A binder for this site has to satisfy two kinds of chemistry at once. The target presents greasy and aromatic side chains along its strands, but acids, a lysine and a histidine sit among them. A surface that is only oily wastes the charges, and one that is only polar wastes the grease. The target is a LytTR family DNA-binding domain-containing protein from Enterococcus faecalis, and the binder is an antibody Fv made of a VH and a VL chain. Every structure and every outcome described here is computed; none has been measured.

Target sequence: MWQQSFFFESSSVSHKIVLHLENGEIEFYGSLKEIEEQSNDFYRCHKSYLINRKHISKVIKSERIVEMSNGERCLVSVRAMKNL

Starting design, VH and VL: VH: QVQLQESGPGLVKPSETLSLTCTVSGGSLFGPRQVWGWIRQPPGKGLEWIGSIYSGGITFYNPSLKSRVTISVDTSKNQFSLKMNSMTAADTAVYYCARQPGNIERGDVIEPGNGFDYWGQGTLVTVSS VL: QSALTQPPSVSGAPGQRVAISCTGSSANIGAGSAVHWYQQLPRTAPKLLIYGNNQRASGVPDRFSGSQSGTSASLVITGLQPEDEADYFCQSYDVSLSALVFGTGTKVTVL

Computed backbone of the complex, before any changes:
Amino acid sequence: MWQQSFFFESSSVSHKIVLHLENGEIEFYGSLKEIEEQSNDFYRCHKSYLINRKHISKVIKSERIVEMSNGERCLVSVRAMKNL
Amino acid sequence: QVQLQESGPGLVKPSETLSLTCTVSGGSLFGPRQVWGWIRQPPGKGLEWIGSIYSGGITFYNPSLKSRVTISVDTSKNQFSLKMNSMTAADTAVYYCARQPGNIERGDVIEPGNGFDYWGQGTLVTVSS
Amino acid sequence: QSALTQPPSVSGAPGQRVAISCTGSSANIGAGSAVHWYQQLPRTAPKLLIYGNNQRASGVPDRFSGSQSGTSASLVITGLQPEDEADYFCQSYDVSLSALVFGTGTKVTVL
């Protein structure tokens, strides 16, 4: 069974994306746009974050943050908050 | 020990679809952070990356081929597959499936493009009428 | 117009040192993309030799080494052996092409 993808984030280094999995991370070259197109579950909540809606634990509106089920937090843009 | 084997037709007619399968043995497609790819090599020429499938079913394709390529996984058979539409004589090549290293523990991120450490033997696909 | 260019051939006598260049650009090696190297013996699949610019794959002898500087990389074989006669390919990622790219290949001949 494939590990569940929690979210993808832009790396500050060398045009890389970090995929956050249930049991760790994998880094690869690519774009969040291309990944976003591959599933309706993926939501671009910030220029640097693509989250899996199935793994949202809670949304903290006052800080514009979404917490994923693994406890990690992603930034959410003002515009993206409207769809959470 | 992980082993990969390509299977599929060796002859394809122009304009038809190539369908190849890679069978993985001695290990699981579902091992942690496994990445699986397809690479081709025209006879006597260099290597060209076709595409890769990553954990969670995420795919990346060579943009020069993306419009006609699909990579997928058959979980029940421990196989991943390549479909390539609209074949032409320029697509005649040996096709390889391969694994990228993926032993990631917390704090050890395995980069995509960490090379392909296990390769199948390759299968020649000739496109001819 | 290959993104990574290698000399078509190099040669050396047994025991000698040969070096294979892999010339890239600011869009691949110069962008910080790692370089990997493969050996392809006649009529066989490629075999990973070097990954991450300079890390030897399991079972690869120390006479193979890799390095990277600027927009280029190099594979060096010291103590050349007859079994090293093969084709050698570099590989990296090109951000402009959004693709993994392989070098043009170098045939090593052992004299």

Residues are numbered sequentially along each chain, not by an antibody scheme. In the starting model, VH Phe60 lies against target Phe28, Gly30, Glu34 and Ile35, VH Ile58 meets target Phe8, Ile35 and Phe42, and VL Tyr93 rests on target Tyr29. Each round tests changes on the template, the best design so far.

Round 1: CDR-H3

What happens when three VH loop residues change together, Gly102Ser + Glu111Ile + Pro112Tyr?

Result: The combination is predicted to be harmful, and the template stays as it is. None of the three original residues has a lasting contact with the target, and the variant's placement is too uncertain to read new ones. The contacts therefore do not explain the loss.

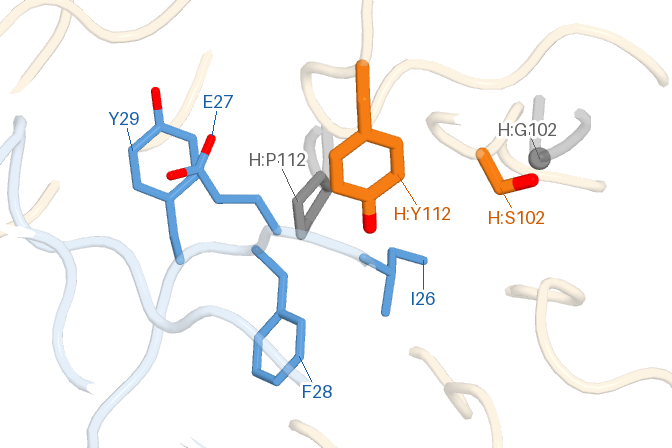
VH Pro112Tyr and Gly102Ser near target Ile26, Glu27, Phe28 and Tyr29, with the variant laid onto the earlier design's pose; old side chains are gray, new ones orange and target residues blue. Each close-up shows one of several predicted models, with close polar atoms joined by dashes; the text goes by what most predictions agree on, which may be fewer bonds.

Round 2: CDR-H1, CDR-H2 and CDR-H3

Can VH take Arg33Phe + Gly56Asp + Glu111Gly?

Result: This set is expected to hurt, so the template is kept. In the template, the Arg33 side chain hydrogen-bonds to the backbone of target Asn23, Gly56 only grazes Trp2, Gln3 and Ser5, and Glu111 is idle. The variant has no reliable pose. One likely factor is that phenylalanine's side chain cannot form the hydrogen bond arginine makes.

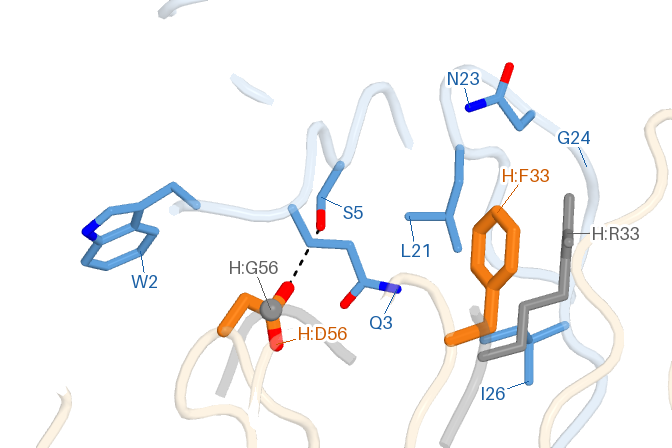
VH Arg33Phe and Gly56Asp near target Trp2, Gln3, Ser5, Leu21, Asn23, Gly24 and Ile26.

Round 3: both chains

How does the interface respond to VH Phe30Met + VL Ser33Gln + VL Tyr93Glu?

Result: The modelled interaction gets weaker, and none of the changes is carried forward. VH Phe30 rests on target Met1, VL Tyr93 lies against Tyr29, and VL Ser33 just reaches Tyr29. What replaces these contacts cannot be read with confidence. Glutamate puts a charge where an aromatic ring had met Tyr29, which may contribute, though the three changes are not separated.

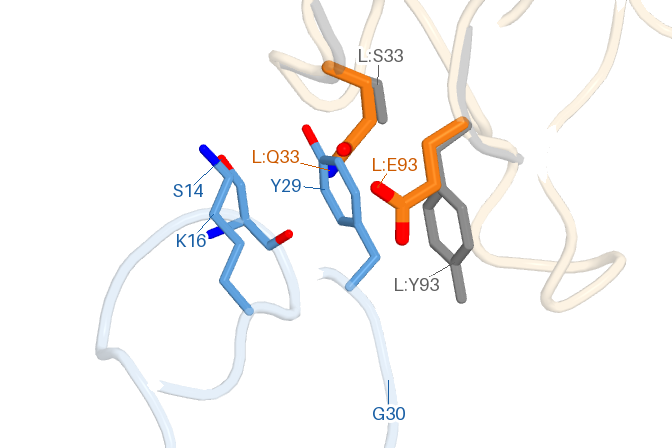
VL Tyr93Glu and Ser33Gln near target Ser14, Lys16, Tyr29 and Gly30, with the variant laid onto the earlier design's pose.

Round 4: CDR-H3 and CDR-L1

What do VH Ile110Leu + VH Asn114Asp + VL Ser33Tyr do?

Result: Together they are predicted to be helpful, and all three enter the template. VL Tyr33 now covers target Val13, Ser14 and Tyr29, and its side chain hydrogen-bonds to the backbone of Ser14, where serine made only slight contact with Tyr29. VH Asp114 gains contact with Tyr29, while Leu110 is as idle as Ile110 was. Nearby, VL Tyr93 picks up His15 and VH Arg33 meets Ile26, although VH Ser55 loses Leu21. Tyrosine's larger aromatic surface probably helps, but the gain belongs to the set.

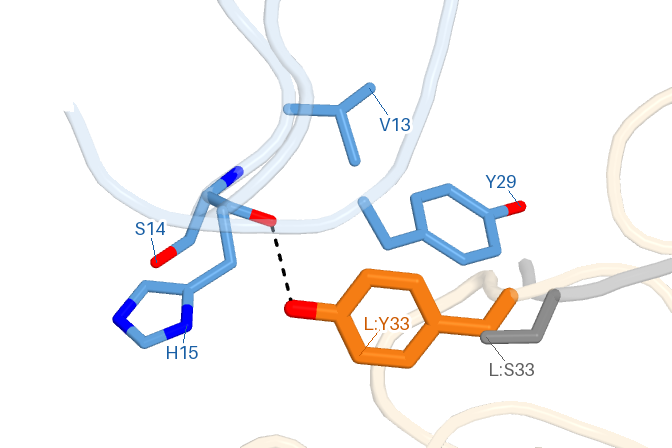
VL Ser33Tyr near target Val13, Ser14, His15 and Tyr29.

Round 5: CDR-H3, CDR-L1 and CDR-L2

How does the new template fare with VH Asn103Gly + VL Tyr33Ser + VL Gln55Lys?

Result: The set is predicted to be harmful, and the template keeps its residues. VH Asn103 and VL Gln55 have no lasting target contact at this stage, whereas VL Tyr33 touches Val13, Ser14 and Tyr29. Returning to serine removes that ring, a plausible cause given the previous round, but the variant's own contacts are unclear and its companions may matter.

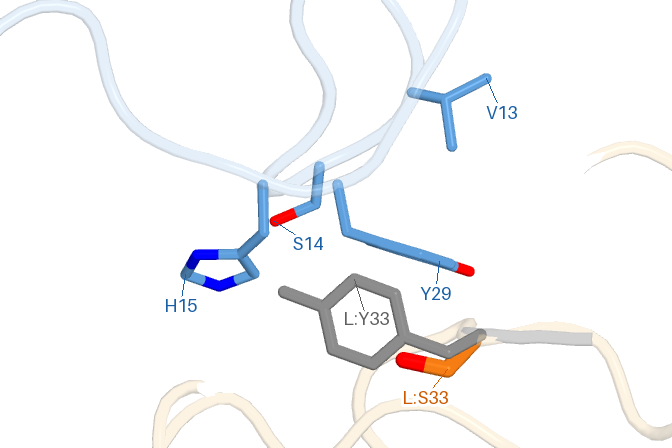
VL Tyr33Ser near target Val13, Ser14, His15 and Tyr29.

Round 6: CDR-H2 and CDR-H3

Does VH accept Ser55Asp + Gly57Leu + Ile104Val?

Result: No; the modelled interaction gets much weaker, and the template is unchanged. Ser55 sits on target Trp2, Gly57 skims Trp2 and Gln38, and Ile104 lies along Glu27. No trustworthy pose shows where the new side chains go. Aspartate's charge is probably a poor match for the tryptophan surface, though this round cannot isolate it.

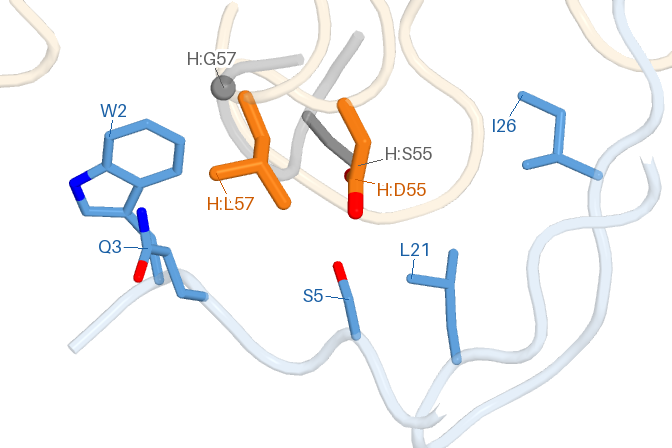
VH Ser55Asp and Gly57Leu near target Trp2, Gln3, Ser5, Leu21 and Ile26.

Round 7: CDR-H2 and CDR-H3

What follows from VH Tyr54Glu + Thr59Leu + Gly102Lys?

Result: A large loss is predicted, so these changes are dropped. Tyr54 makes light contact with target Trp2 and Ile26, and Gly102 with Ile26 and Glu27. Thr59 holds Gln38 through a backbone hydrogen bond and a further hydrogen bond. The replacements have no dependable placement. Leucine's side chain cannot hydrogen-bond, which may cost part of the grip on Gln38.

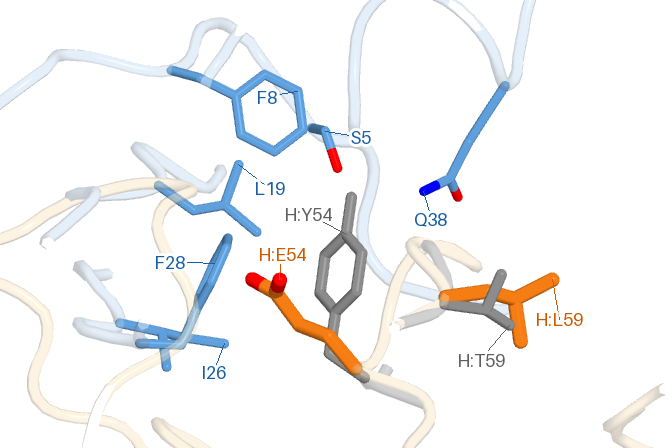
VH Tyr54Glu and Thr59Leu near target Ser5, Phe8, Leu19, Ile26, Phe28 and Gln38, with the variant laid onto the earlier design's pose.

Round 8: CDR-H2 and CDR-L3

Is there room for VH Gly57Phe + VH Thr59His + VL Val95Leu?

Result: The trio is expected to hurt badly, and the template stands. Gly57 passes close to target Trp2 and Gln38, Thr59 hydrogen-bonds to Gln38, and VL Val95 rests on His15. The model settles on no clear arrangement for the variant. Phenylalanine is far bulkier than glycine, so crowding is a reasonable suspicion, not a demonstrated cause.

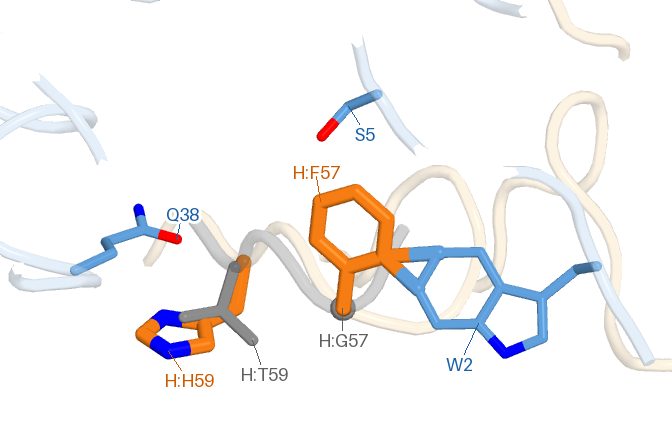
VH Gly57Phe and Thr59His near target Trp2, Ser5 and Gln38.

Round 9: CDR-H2

How does VH tolerate Tyr54Ser + Gly57Asn + Phe60Tyr?

Result: This is predicted to be strongly harmful, and nothing is carried forward. Phe60 is the most embedded of the three, against target Phe28, Gly30, Glu34 and Ile35; Tyr54 and Gly57 touch only lightly. The new contacts remain unresolved. Tyrosine adds a polar hydroxyl to a largely greasy contact, which may be unwelcome, but the other two changes could share the blame.

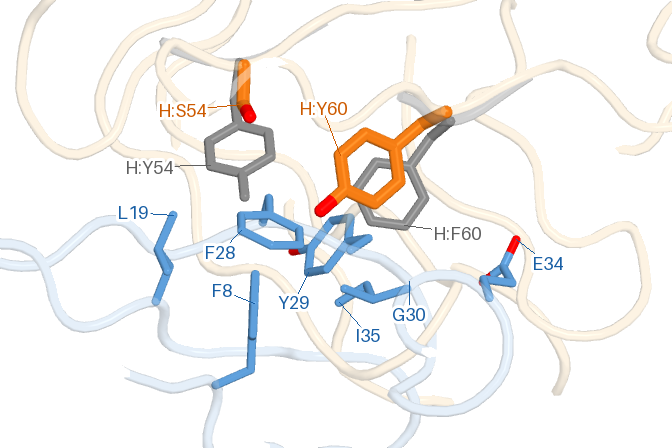
VH Phe60Tyr and Tyr54Ser near target Phe8, Leu19, Phe28, Tyr29, Gly30, Glu34 and Ile35, with the variant laid onto the earlier design's pose.

Round 10: CDR-H2

What about VH Gly56Val + Thr59Ser + Phe60Tyr?

Result: The modelled interaction again gets much weaker, leaving the template intact. Gly56 sits near target Trp2, Gln3 and Ser5, Thr59 bonds to Gln38, and Phe60 fills its place beside Phe28 and Ile35. Serine can still hydrogen-bond, so losing that ability does not account for the result. With no firm pose, the contacts leave the cause open.

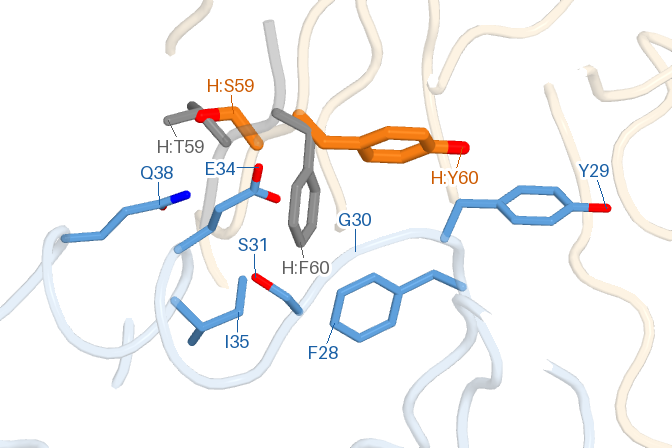
VH Phe60Tyr and Thr59Ser near target Phe28, Tyr29, Gly30, Ser31, Glu34, Ile35 and Gln38.

Round 11: CDR-H2 and CDR-H3

Can VH absorb Tyr54Lys + Ile58Val + Gly102Ile?

Result: It is predicted to suffer a large loss, and the template is retained. Ile58 touches target Phe8, Ile35 and Phe42, while Tyr54 and Gly102 have weaker contacts around Ile26. The variant cannot be placed reliably. Valine is smaller than isoleucine and may fill the greasy contact less well, though its share of the loss is unknown.

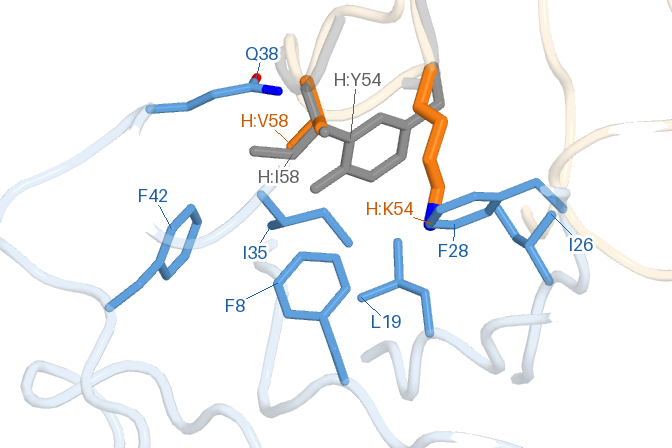
VH Ile58Val and Tyr54Lys near target Phe8, Leu19, Ile26, Phe28, Ile35, Gln38 and Phe42, with the variant laid onto the earlier design's pose.

Round 12: CDR-H2 and CDR-L3

What do VH Gly56His + VH Phe60Ile + VL Tyr93Trp change?

Result: They are expected to hurt a great deal, so the template keeps all three originals. VH Phe60 contacts target Phe28, Gly30, Glu34 and Ile35; VL Tyr93 rests on His15 and Tyr29 and hydrogen-bonds to His15. New contacts cannot be assigned. Isoleucine stays greasy but lacks an aromatic ring, a possible reason that remains entangled with the other changes.

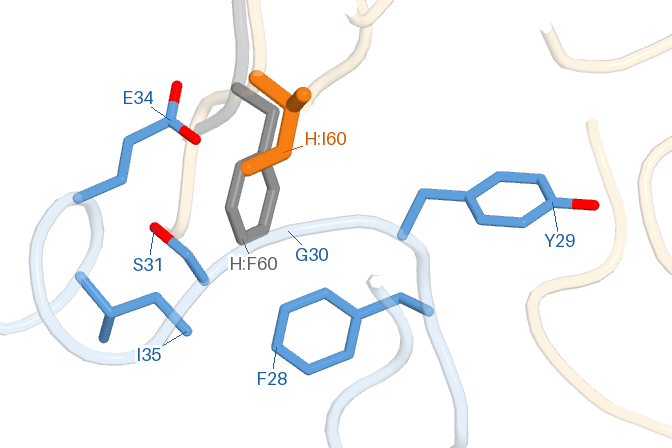
VH Phe60Ile near target Phe28, Tyr29, Gly30, Ser31, Glu34 and Ile35.

Round 13: CDR-H3 and CDR-L1

How does the template respond to VH Ile104Leu + VH Glu105Tyr + VL Ala34Phe?

Result: The response is predicted to be severely harmful, and the set is discarded. VH Ile104 lies against target Glu27, Glu105 has no lasting contact, and VL Ala34 only meets the edge of Tyr29. Leucine is about as large and greasy as isoleucine, so simple chemistry gives no clear answer there, and the uncertain pose adds none.

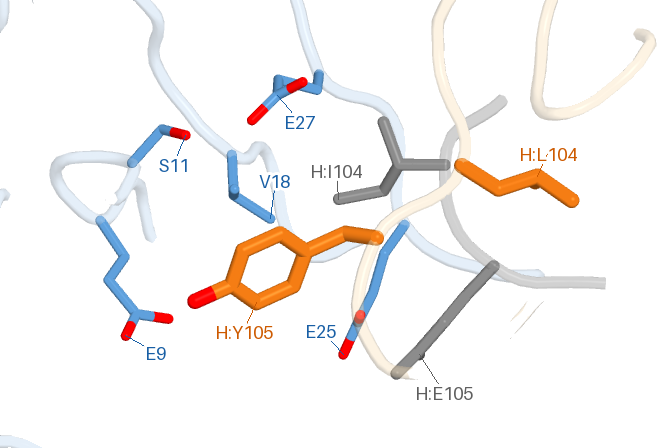
VH Ile104Leu and Glu105Tyr near target Glu9, Ser11, Val18, Glu25 and Glu27.

Round 14: CDR-H1 and CDR-H3

What happens with VH Gln34Tyr + Gly102Thr + Glu105Lys?

Result: The set is predicted to be strongly helpful, and all three changes join the template. Thr102 settles against target Ile26 and Phe28, where glycine barely met Ile26 and Glu27. Lys105, replacing an idle glutamate, lies against Val18 and Glu25 and shares a backbone-to-backbone hydrogen bond with Glu25. Tyr34 has no direct contact. The whole pose shifts: VH Pro32 gains Leu21, Val35 gains Phe28 and Tyr54 gains Trp2, while Ile58 leaves Phe8 and Ile104 leaves Glu27. A positive charge near Glu25 plausibly suits the site better than a negative one, but no single change earns the credit.

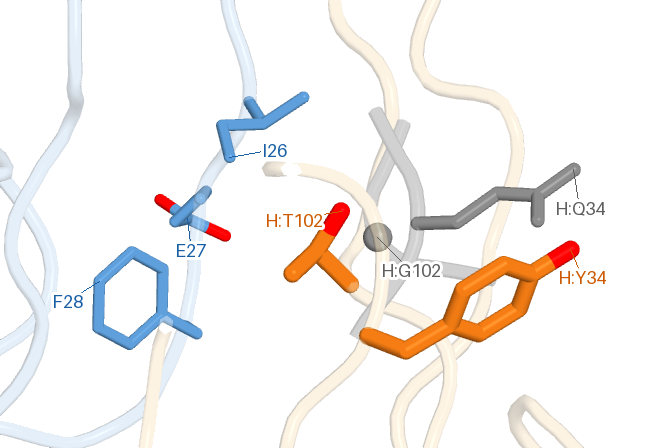
VH Gly102Thr and Gln34Tyr near target Ile26, Glu27 and Phe28.

Round 15: CDR-H2 and CDR-H3

Does the shifted template accept VH Gly56Asn + Phe60Tyr + Asn103Gly?

Result: A large loss is predicted, and the template is kept. Gly56 now makes slight contact with target Met1, and Phe60 rests on Phe28, Gly30 and Glu34. Asn103 lies against Glu27 and holds it with a backbone-to-backbone hydrogen bond and a further hydrogen bond. No clear pose emerges for the variant. Glycine has no side chain to maintain asparagine's packing, a likely but unisolated part of the loss.

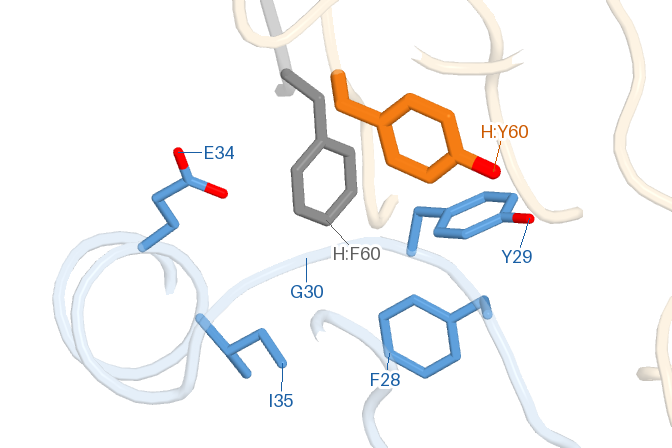
VH Phe60Tyr near target Phe28, Tyr29, Gly30, Glu34 and Ile35.

The overall best

Which design leads at the end? It is the template from round 14, carrying VH Gln34Tyr, Gly102Thr, Glu105Lys, Ile110Leu and Asn114Asp with VL Ser33Tyr. It is predicted to be far better than the start, with a confident modelled interface.

Final design, VH and VL: VH: QVQLQESGPGLVKPSETLSLTCTVSGGSLFGPRYVWGWIRQPPGKGLEWIGSIYSGGITFYNPSLKSRVTISVDTSKNQFSLKMNSMTAADTAVYYCARQPTNIKRGDVLEPGDGFDYWGQGTLVTVSS VL: QSALTQPPSVSGAPGQRVAISCTGSSANIGAGYAVHWYQQLPRTAPKLLIYGNNQRASGVPDRFSGSQSGTSASLVITGLQPEDEADYFCQSYDVSLSALVFGTGTKVTVL

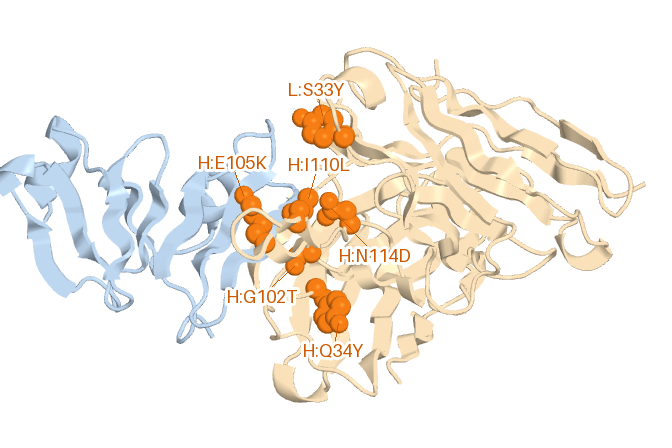
The whole final complex, with the target pale blue, the binder pale orange and the side chains that differ from the start shown as orange spheres.

What this target wants

Which positions carry the interface? The predictions favor an aromatic, greasy VH CDR-H2: Tyr54 against target Trp2, Leu19 and Phe28, Ile58 against Trp2, Ile35 and Gln38, and Phe60 against Phe28, Gly30 and Glu34. Thr59 adds hydrogen bonds to Gln38. Every tested replacement at these four positions falls in a losing set, even the mild Phe60Tyr, Ile58Val and Thr59Ser, but always with companions.

In VH CDR-H3, the favored pattern is a small Thr102 on Ile26 and Phe28, Asn103 on Glu27, and basic Lys105 beside Glu25. Acidic Asp114 forms a modelled salt bridge with Lys16. In VL, tyrosines at 33 and 93 suit Val13, Ser14, His15 and Tyr29.

What is best avoided? The predictions disfavor side chains at VH Gly56 and Gly57, charges at VH Tyr54 or Ser55, and loss of the aromatic ring at VL 33. Since changes were tested in groups, these are cautious preferences, not proven rules for single residues.